# Nanobody substitutions against a DUF1040 family protein

The target was a DUF1040 family protein from Gammaproteobacteria, possibly a single domain of it. The site was largely helical, with contributions from strands, a loop and the C-terminal tail.

Target sequence: MRNPERIDEILDMIGIIWKKDPDIRFQQLIYTLQSEYSYNHNNVGKIESTTPDGFTQIGYDLFNTEDDQFINYLRERIRQGAQVGNT

Starting nanobody (VHH): EVQLVESGGGLVQPGRSLTLSCAASGFTVLYNRVGWYRQAPGKQRELVAAIIAFNADYADSVKGRFTISRDNAKNSIYLQMNSLRPEDTALYYCAAYDKTDGVYKYYWGQGTQVTVSS

Backbone model:
């Protein structure tokens, strides 16, 4: 059984990140975090598709990512601050 | 108030390079679709390059020559333009998109002119 205390930890960290940019939508936040996790972990879960009008859509299938891996990512993201997400 | 300020345009010879910069304020570029558009005289404005999260997308005509990038600490995006051609001559705009409940809102800079000529 996974430790239930991880739930509050994850939600608290998401809250810390989101409160820095409170005007973004929740799904903008979640998409960006998934994209960053994938980018930092060898594009894990990245899925490309093409819309009928020829544009590329990118998604992330992180269904099998364990919570401790994502918690470590969230901790590091908070620690790194303003430099996070540079490309 | 959302603002986008472009810089770095100029007159250059074919085959040369330029870097465009766009400083954004009033929103965070990391979380939004932000990009470069261009408009040549008598033509419609067209997408050149866009970045959302950790992905970049390019018009076919510039793939392999242009690179979009982001610096989150400066809240800025850049367009590195290599191997410039006369057909790249245009007014280049930094743009951001926000879509809420099916409605797009466009935010545009004033543009920076790029002229590629012998």
């Amino acid at each position: 059984m996974r430790n239930p205390e991880r739930i509050d930890e994850i939600l608290d960290m998401i809250g810390i990140i989101w409160k820095k940019d409170p005007d973004i939508r929740f799904q903008q936040l979640i998409y960006t975090l998934q994209s960053e996790y994938s980018y930092n972990h060898n594009n894990v879960g990245k899925i490309e598709s093409t819309t009928p009008d020829g544009f590329t859509q990118i998604g992330y299938d992180l269904f099998n990512t364990e919570d401790d891996q994502f918690i470590n990512y969230l901790r590091e993201r908070i620690r790194q601050g303003a430099q996070v997400g540079n490309t | 108030e959302v603002q986008l300020v472009e810089s770095g345009g100029g007159l250059v010879q074919p085959g040369r390079s330029l870097t465009l910069s766009c400083a954004a304020s009033g929103f965070t570029v990391l979380y939004n679709r932000v990009g470069w558009y261009r408009q040549a005289p008598g033509k419609q404005r067209e997408l050149v390059a866009a970045i959302i999260a950790f992905n970049a997308d390019y018009a076919d005509s510039v793939k392999g020559r242009f690179t979009i990038s982001r610096d989150n600490a400066k809240n800025s995006i850049y367009l590195q333009m290599n191997s410039l051609r006369p057909e790249d001559t245009a007014l280049y705009y930094c743009a951001a998109y926000d879509k809420t409940d099916g409605v797009y809102k466009y935010y545009w800079g004033q543009g920076t002119q790029v002229t590629v000529s012998s």

All structures and binding effects here were computed, so experiments might show something different. Numbering is sequential along each chain and follows no antibody scheme. Each design was made from, and compared with, the best one so far, called the template.

## 1. T28Y

The T28Y variant was predicted to lose affinity. In CDR1, T28 had packed against target D21 and hydrogen-bonded to it. Tyrosine kept the packing and reached target I24, but gave up the bond. Among other shifts, binder Y31 switched its hydrogen bond from target R77 to D21. A short hydroxyl side chain probably suited the aspartate better, and T28 stayed.

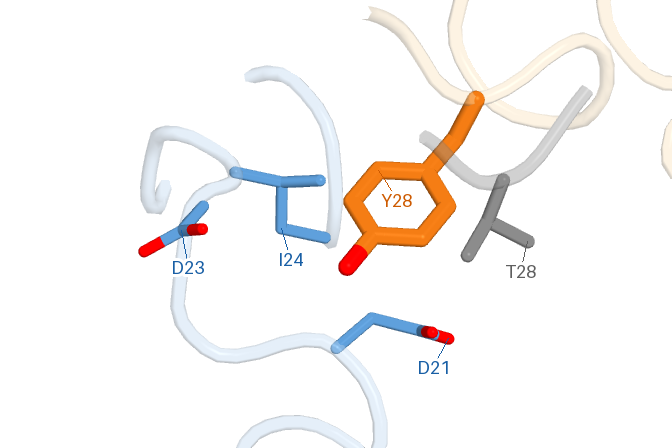
T28Y beside target D21, D23 and I24, with the old side chain in gray, the new one in orange and target residues in blue. These views use one predicted model apiece and draw its polar contacts as dashes; the description keeps to bonds found in a majority of the models.

## 2. K99S

Predicted binding after K99S was on par with that of the template. The CDR3 lysine had no consistent target contact, and serine only grazed target R25. Removing a positive charge near that arginine brought no evident benefit, so the template was unchanged.

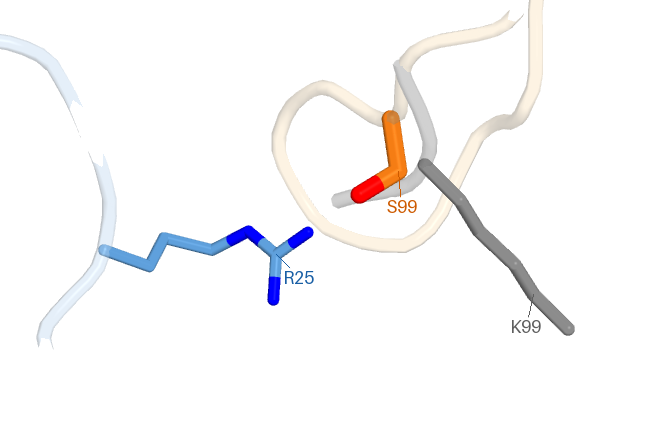
K99S near target R25.

## 3. F54H+D57Y

Swapped into the template, F54H+D57Y impaired modelled binding. In CDR2, F54 had rested against target S35, E36, Y39, G85 and T87, with its backbone hydrogen-bonded to S35, while binder D57 only brushed target T56. The variant could not be placed reliably and was dropped. Replacing the phenyl ring with a smaller, more polar one was a plausible cause, but the two substitutions were not separated.

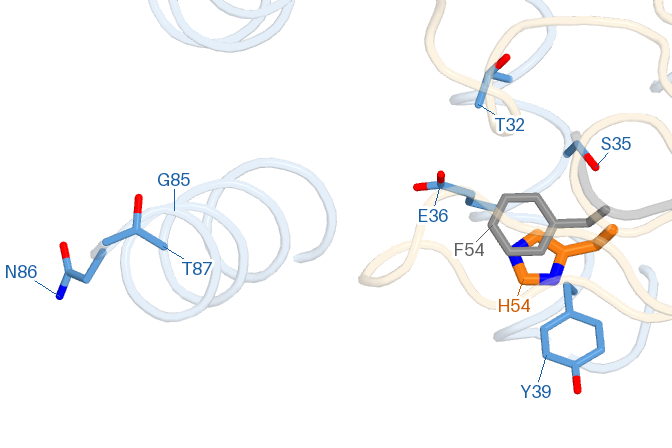
F54H among target S35, E36, Y39, G85 and T87.

## 4. F54Q

The computed affinity with F54Q trailed the template's by a wide margin. No dependable binding geometry emerged, so the new contacts were unknown. A flexible, polar glutamine presumably could not replace the broad ring lying against the target's helix and tail. F54 was retained.

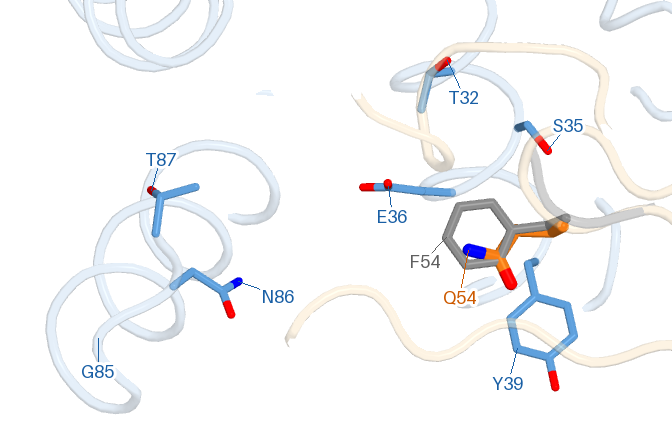
F54Q with target T32, S35, E36 and Y39 and tail residues G85 to T87.

## 5. Y31T

The Y31T variant was expected to lose a great deal of affinity. Binder Y31, in CDR1, had packed against target D21, I24, L29 and T32, and made a hydrogen bond to R77 and a backbone one to Q28. With threonine, the nanobody's position became uncertain. The side chain was probably too short to fill that space or reach the arginine, and the tyrosine stayed.

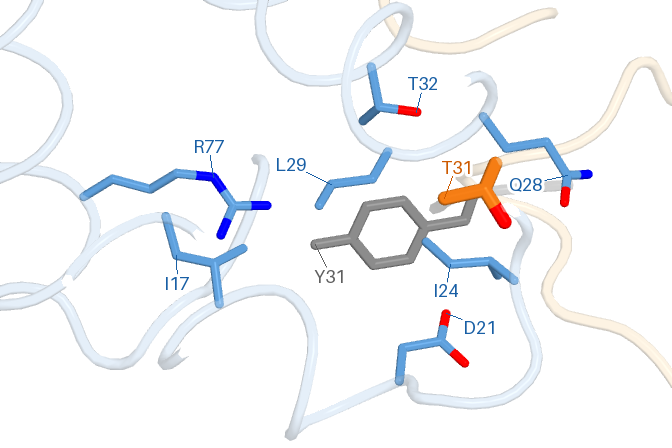
Binder Y31T amid target D21, I24, Q28, L29, T32 and R77.

## 6. D57S+Y104E

After D57S+Y104E, modelled binding was about level with the template's. Binder position 57 traded a glancing contact with target T56 for one with F55, and position 104 in CDR3 had no stable partner before or after. Both looked peripheral, and neither substitution was kept.

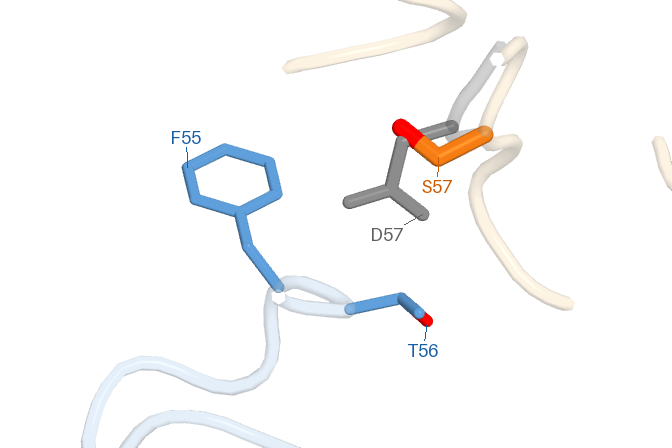
D57S next to target F55 and T56.

## 7. A53I+F54H

Introducing A53I+F54H severely impaired predicted binding. Binder A53 had sat against target Y31 and T32, right beside the contacts made by binder F54. The pair gave no trustworthy complex and was discarded. Isoleucine may have crowded the helix while histidine weakened the ring packing, though neither was tested alone.

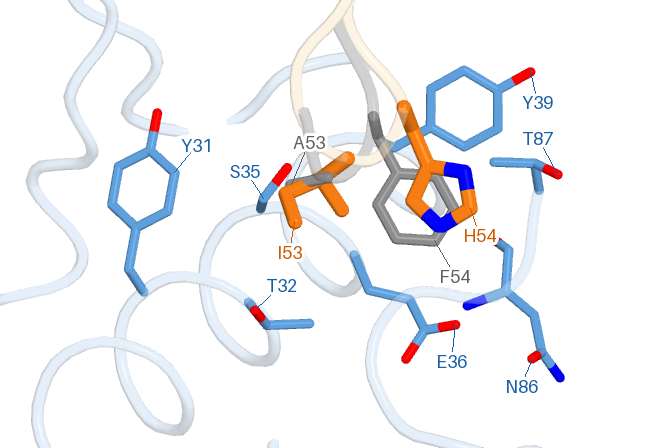
A53I+F54H facing target Y31, T32, S35, E36 and Y39.

## 8. F54Y

The predicted affinity conferred by F54Y exceeded that of the template. Tyrosine preserved the packing against target S35, E36 and Y39 and the backbone bond to S35, while adding a hydrogen bond to E36. The ring's contacts with target G85 and T87 disappeared, as did some bonds from framework R70 and N72 to that tail. Offering the glutamate a hydroxyl without sacrificing the ring apparently outweighed those losses. This design became the template.

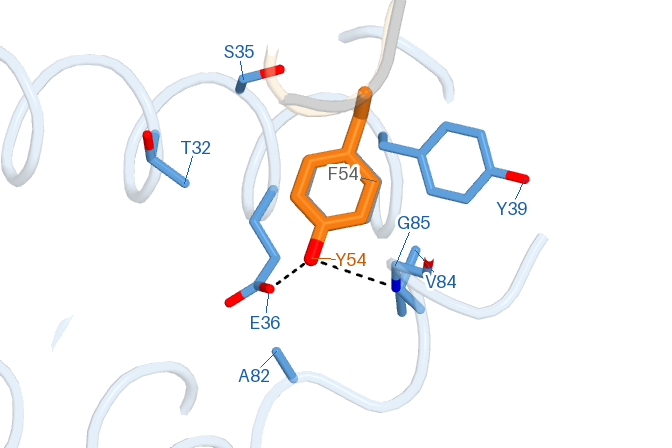
F54Y alongside target S35, E36, Y39 and G85.

## 9. N32Y

The N32Y variant was predicted to gain affinity. This CDR1 position exchanged a hydrogen bond to target Q28 for packing against target I24. Covering a hydrophobic side chain can be worth more than a polar bond that competes with water, which may have been the case here. N32Y joined F54Y in the template.

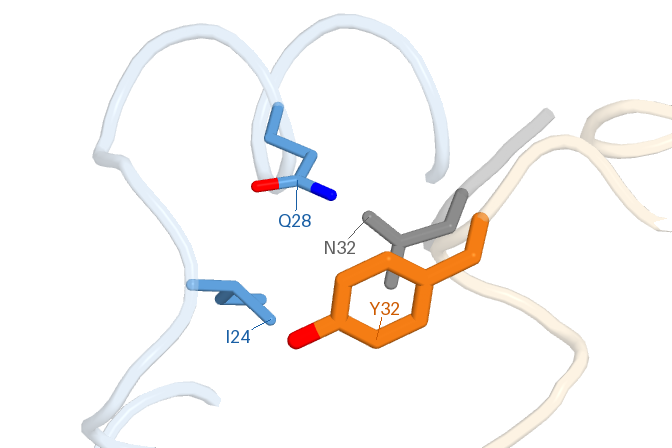
N32Y with target I24 and Q28.

## 10. T28Y

On the updated template, computed binding after T28Y was far worse. Tyrosine again lost the hydrogen bond to target D21, and this time packed only against that residue. Target I24, which it had reached in design 1, was now engaged by binder Y32, perhaps leaving nothing to offset the loss. Threonine was kept.

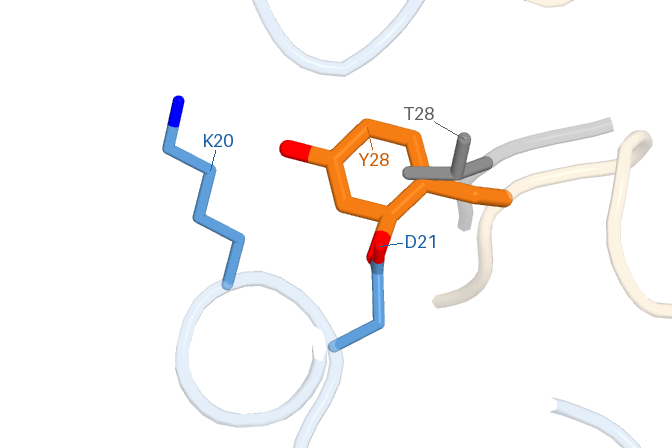
T28Y near target K20 and D21.

## 11. I51L

Placed in the template, I51L left predicted binding essentially unaltered. Leucine lost the contact that this CDR2 isoleucine had made with target T87, while framework N72 picked up a hydrogen bond to the backbone of target Q83. These changes along the tail either cancelled or mattered little, it seemed, and I51 stayed.

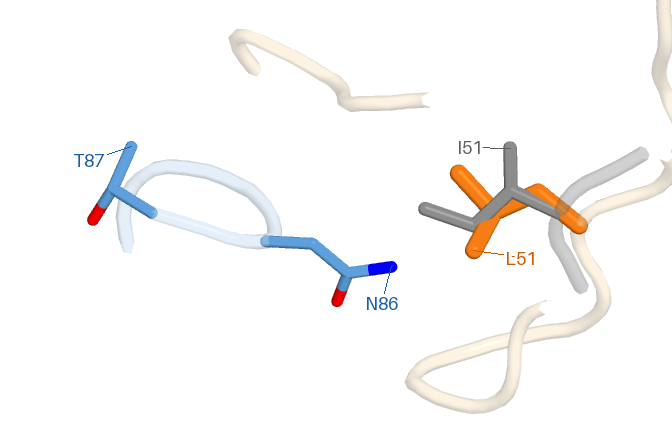
I51L beside target N86 and T87.

## 12. A56P

The modelled affinity with A56P roughly equalled the template's. The CDR2 alanine had no lasting contact, and proline only skimmed target T87. The loop appeared to tolerate a more rigid residue without profiting from it, so the substitution was not carried forward.

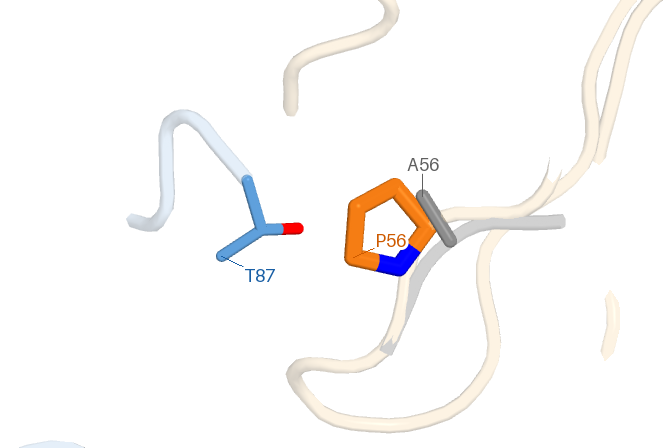
A56P near target T87.

## 13. L30Y+A53P

The L30Y+A53P variant was predicted to suffer a large loss of affinity. Binder L30 had leaned on target T32, and binder A53 on target Y31 and T32. No reliable arrangement was found for the variant, which was set aside. Extra bulk at position 30 or a constrained backbone at 53 could each have spoiled the fit against the helix.

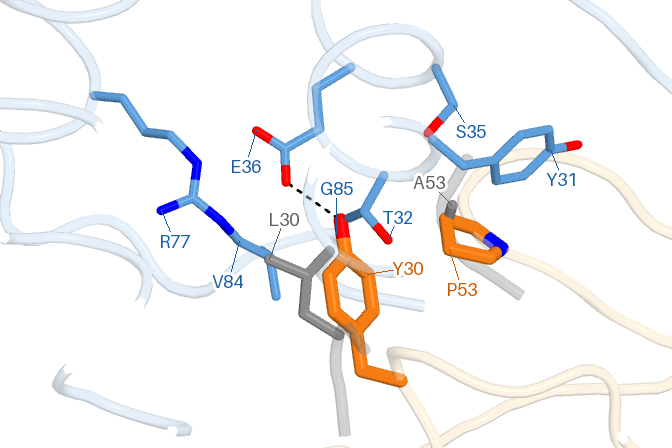
L30Y+A53P with target Y31, T32, S35 and E36.

## 14. Y31L

Expected binding after Y31L was much worse than the template's. As with threonine, the nanobody could not be positioned with confidence. Leucine is hydrophobic, but lacks both the flat ring that had lain against target I24 and L29 and the hydroxyl to bond with target R77. Hydrophobicity alone therefore seemed insufficient, and binder Y31 remained.

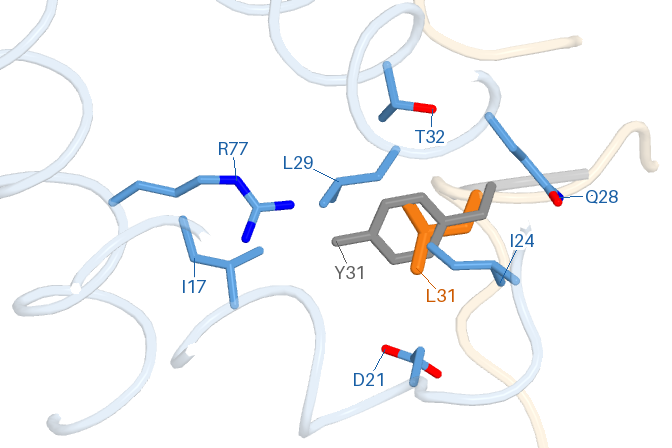
Binder Y31L surrounded by target D21, I24, L29, T32 and R77.

## 15. L30M+N55S

Swapping in L30M+N55S sharply weakened computed binding. Methionine still packed against target T32. In CDR2, serine kept asparagine's contact with target I58 and its hydrogen bond to Y60, but lost the one to K46. Binder I52 also gained packing against target Y31. Serine's shorter reach was the most visible explanation, although methionine could have contributed. Neither was adopted.

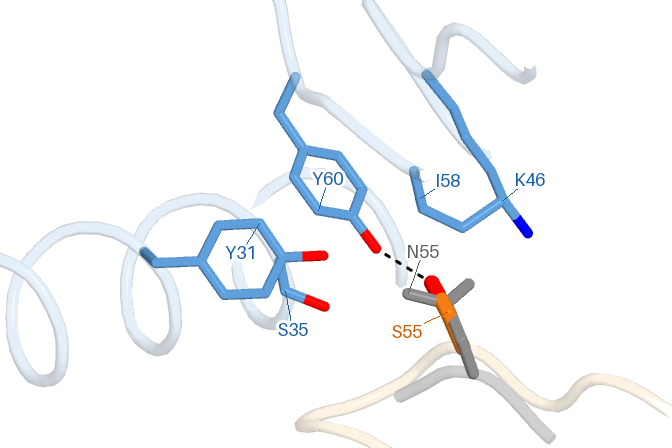
N55S facing target K46, I58 and Y60.

## 16. Y32T

The affinity predicted for Y32T fell short of the template's. Binder Y32 had covered target I24, whereas threonine made no persistent contact. This supported the idea that the position benefited from a side chain large enough to reach that isoleucine, and tyrosine stayed.

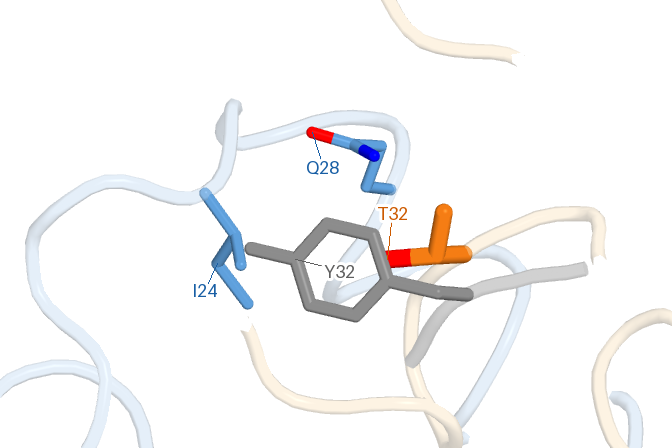
Binder Y32T beside target I24 and Q28.

## 17. Y54N

The Y54N variant lost a great deal of modelled affinity. Asparagine retained the backbone bond to target S35 and the contact with Y39, and even added another bond to S35. However, it no longer packed against S35 or E36, and the E36 hydrogen bond was gone. New contacts from binder Y32 to target Q28 and from binder I52 to target Y31 did not compensate. As with glutamine, an amide seemed a poor stand-in for the ring, so Y54 was kept.

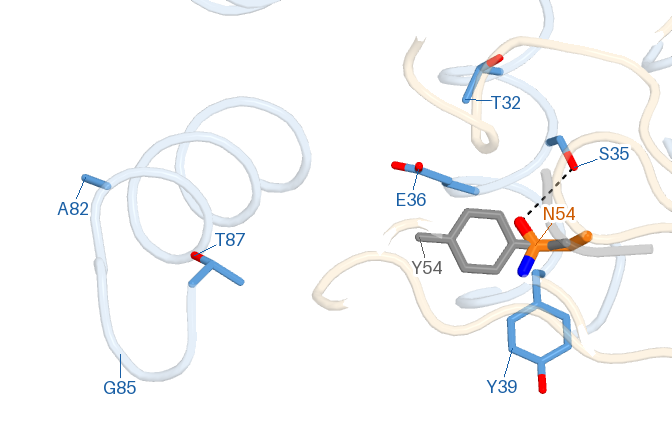
Y54N among target T32, S35, E36 and Y39.

## 18. I52L+T100P

Predicted binding after I52L+T100P was better than that of the template. Neither original residue had a steady partner there. In CDR2, L52 now packed against target Y31, a contact that binder A53 gave up, while P100 in CDR3 lightly touched target R25. Leucine may have fitted the aromatic ring better, and proline may have stiffened its loop, but their contributions could not be separated. Both were carried forward.

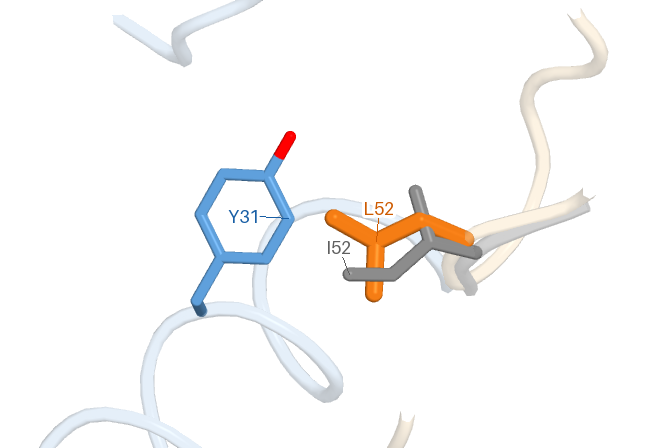
I52L next to target Y31.

## The final design and what the target favored

The best design overall carried N32Y+I52L+F54Y+T100P. It was predicted to bind far better than the start, with moderate confidence in its interface, which also included a salt bridge from binder D98 to target R25.

Final sequence: EVQLVESGGGLVQPGRSLTLSCAASGFTVLYYRVGWYRQAPGKQRELVAAILAYNADYADSVKGRFTISRDNAKNSIYLQMNSLRPEDTALYYCAAYDKPDGVYKYYWGQGTQVTVSS

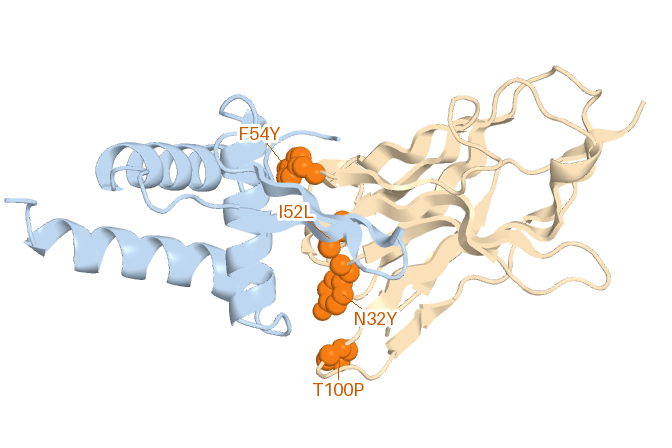
The final complex, with the target in pale blue, the binder in pale orange and side chains that differ from the start as orange spheres.

The predictions favored an interface carried by CDR1 and CDR2, anchored by tyrosines at binder positions 31 and 54. Each combined ring packing with a hydrogen bond, to target R77 and E36 respectively. Another tyrosine at binder position 32 covered target I24, and a small threonine at 28 bonded to target D21. With less certainty, since the evidence came from paired substitutions, they favored binder N55 bridging target K46 and Y60, and binder L52 against target Y31 together with P100 in CDR3.

They argued against non-aromatic replacements at binder positions 31 and 54, threonine at 32 and tyrosine at 28. Every pair that altered binder L30 or A53, or put histidine at 54, also lowered predicted binding, while the substitutions tried at 51, 56, 57, 99 and 104 made little difference.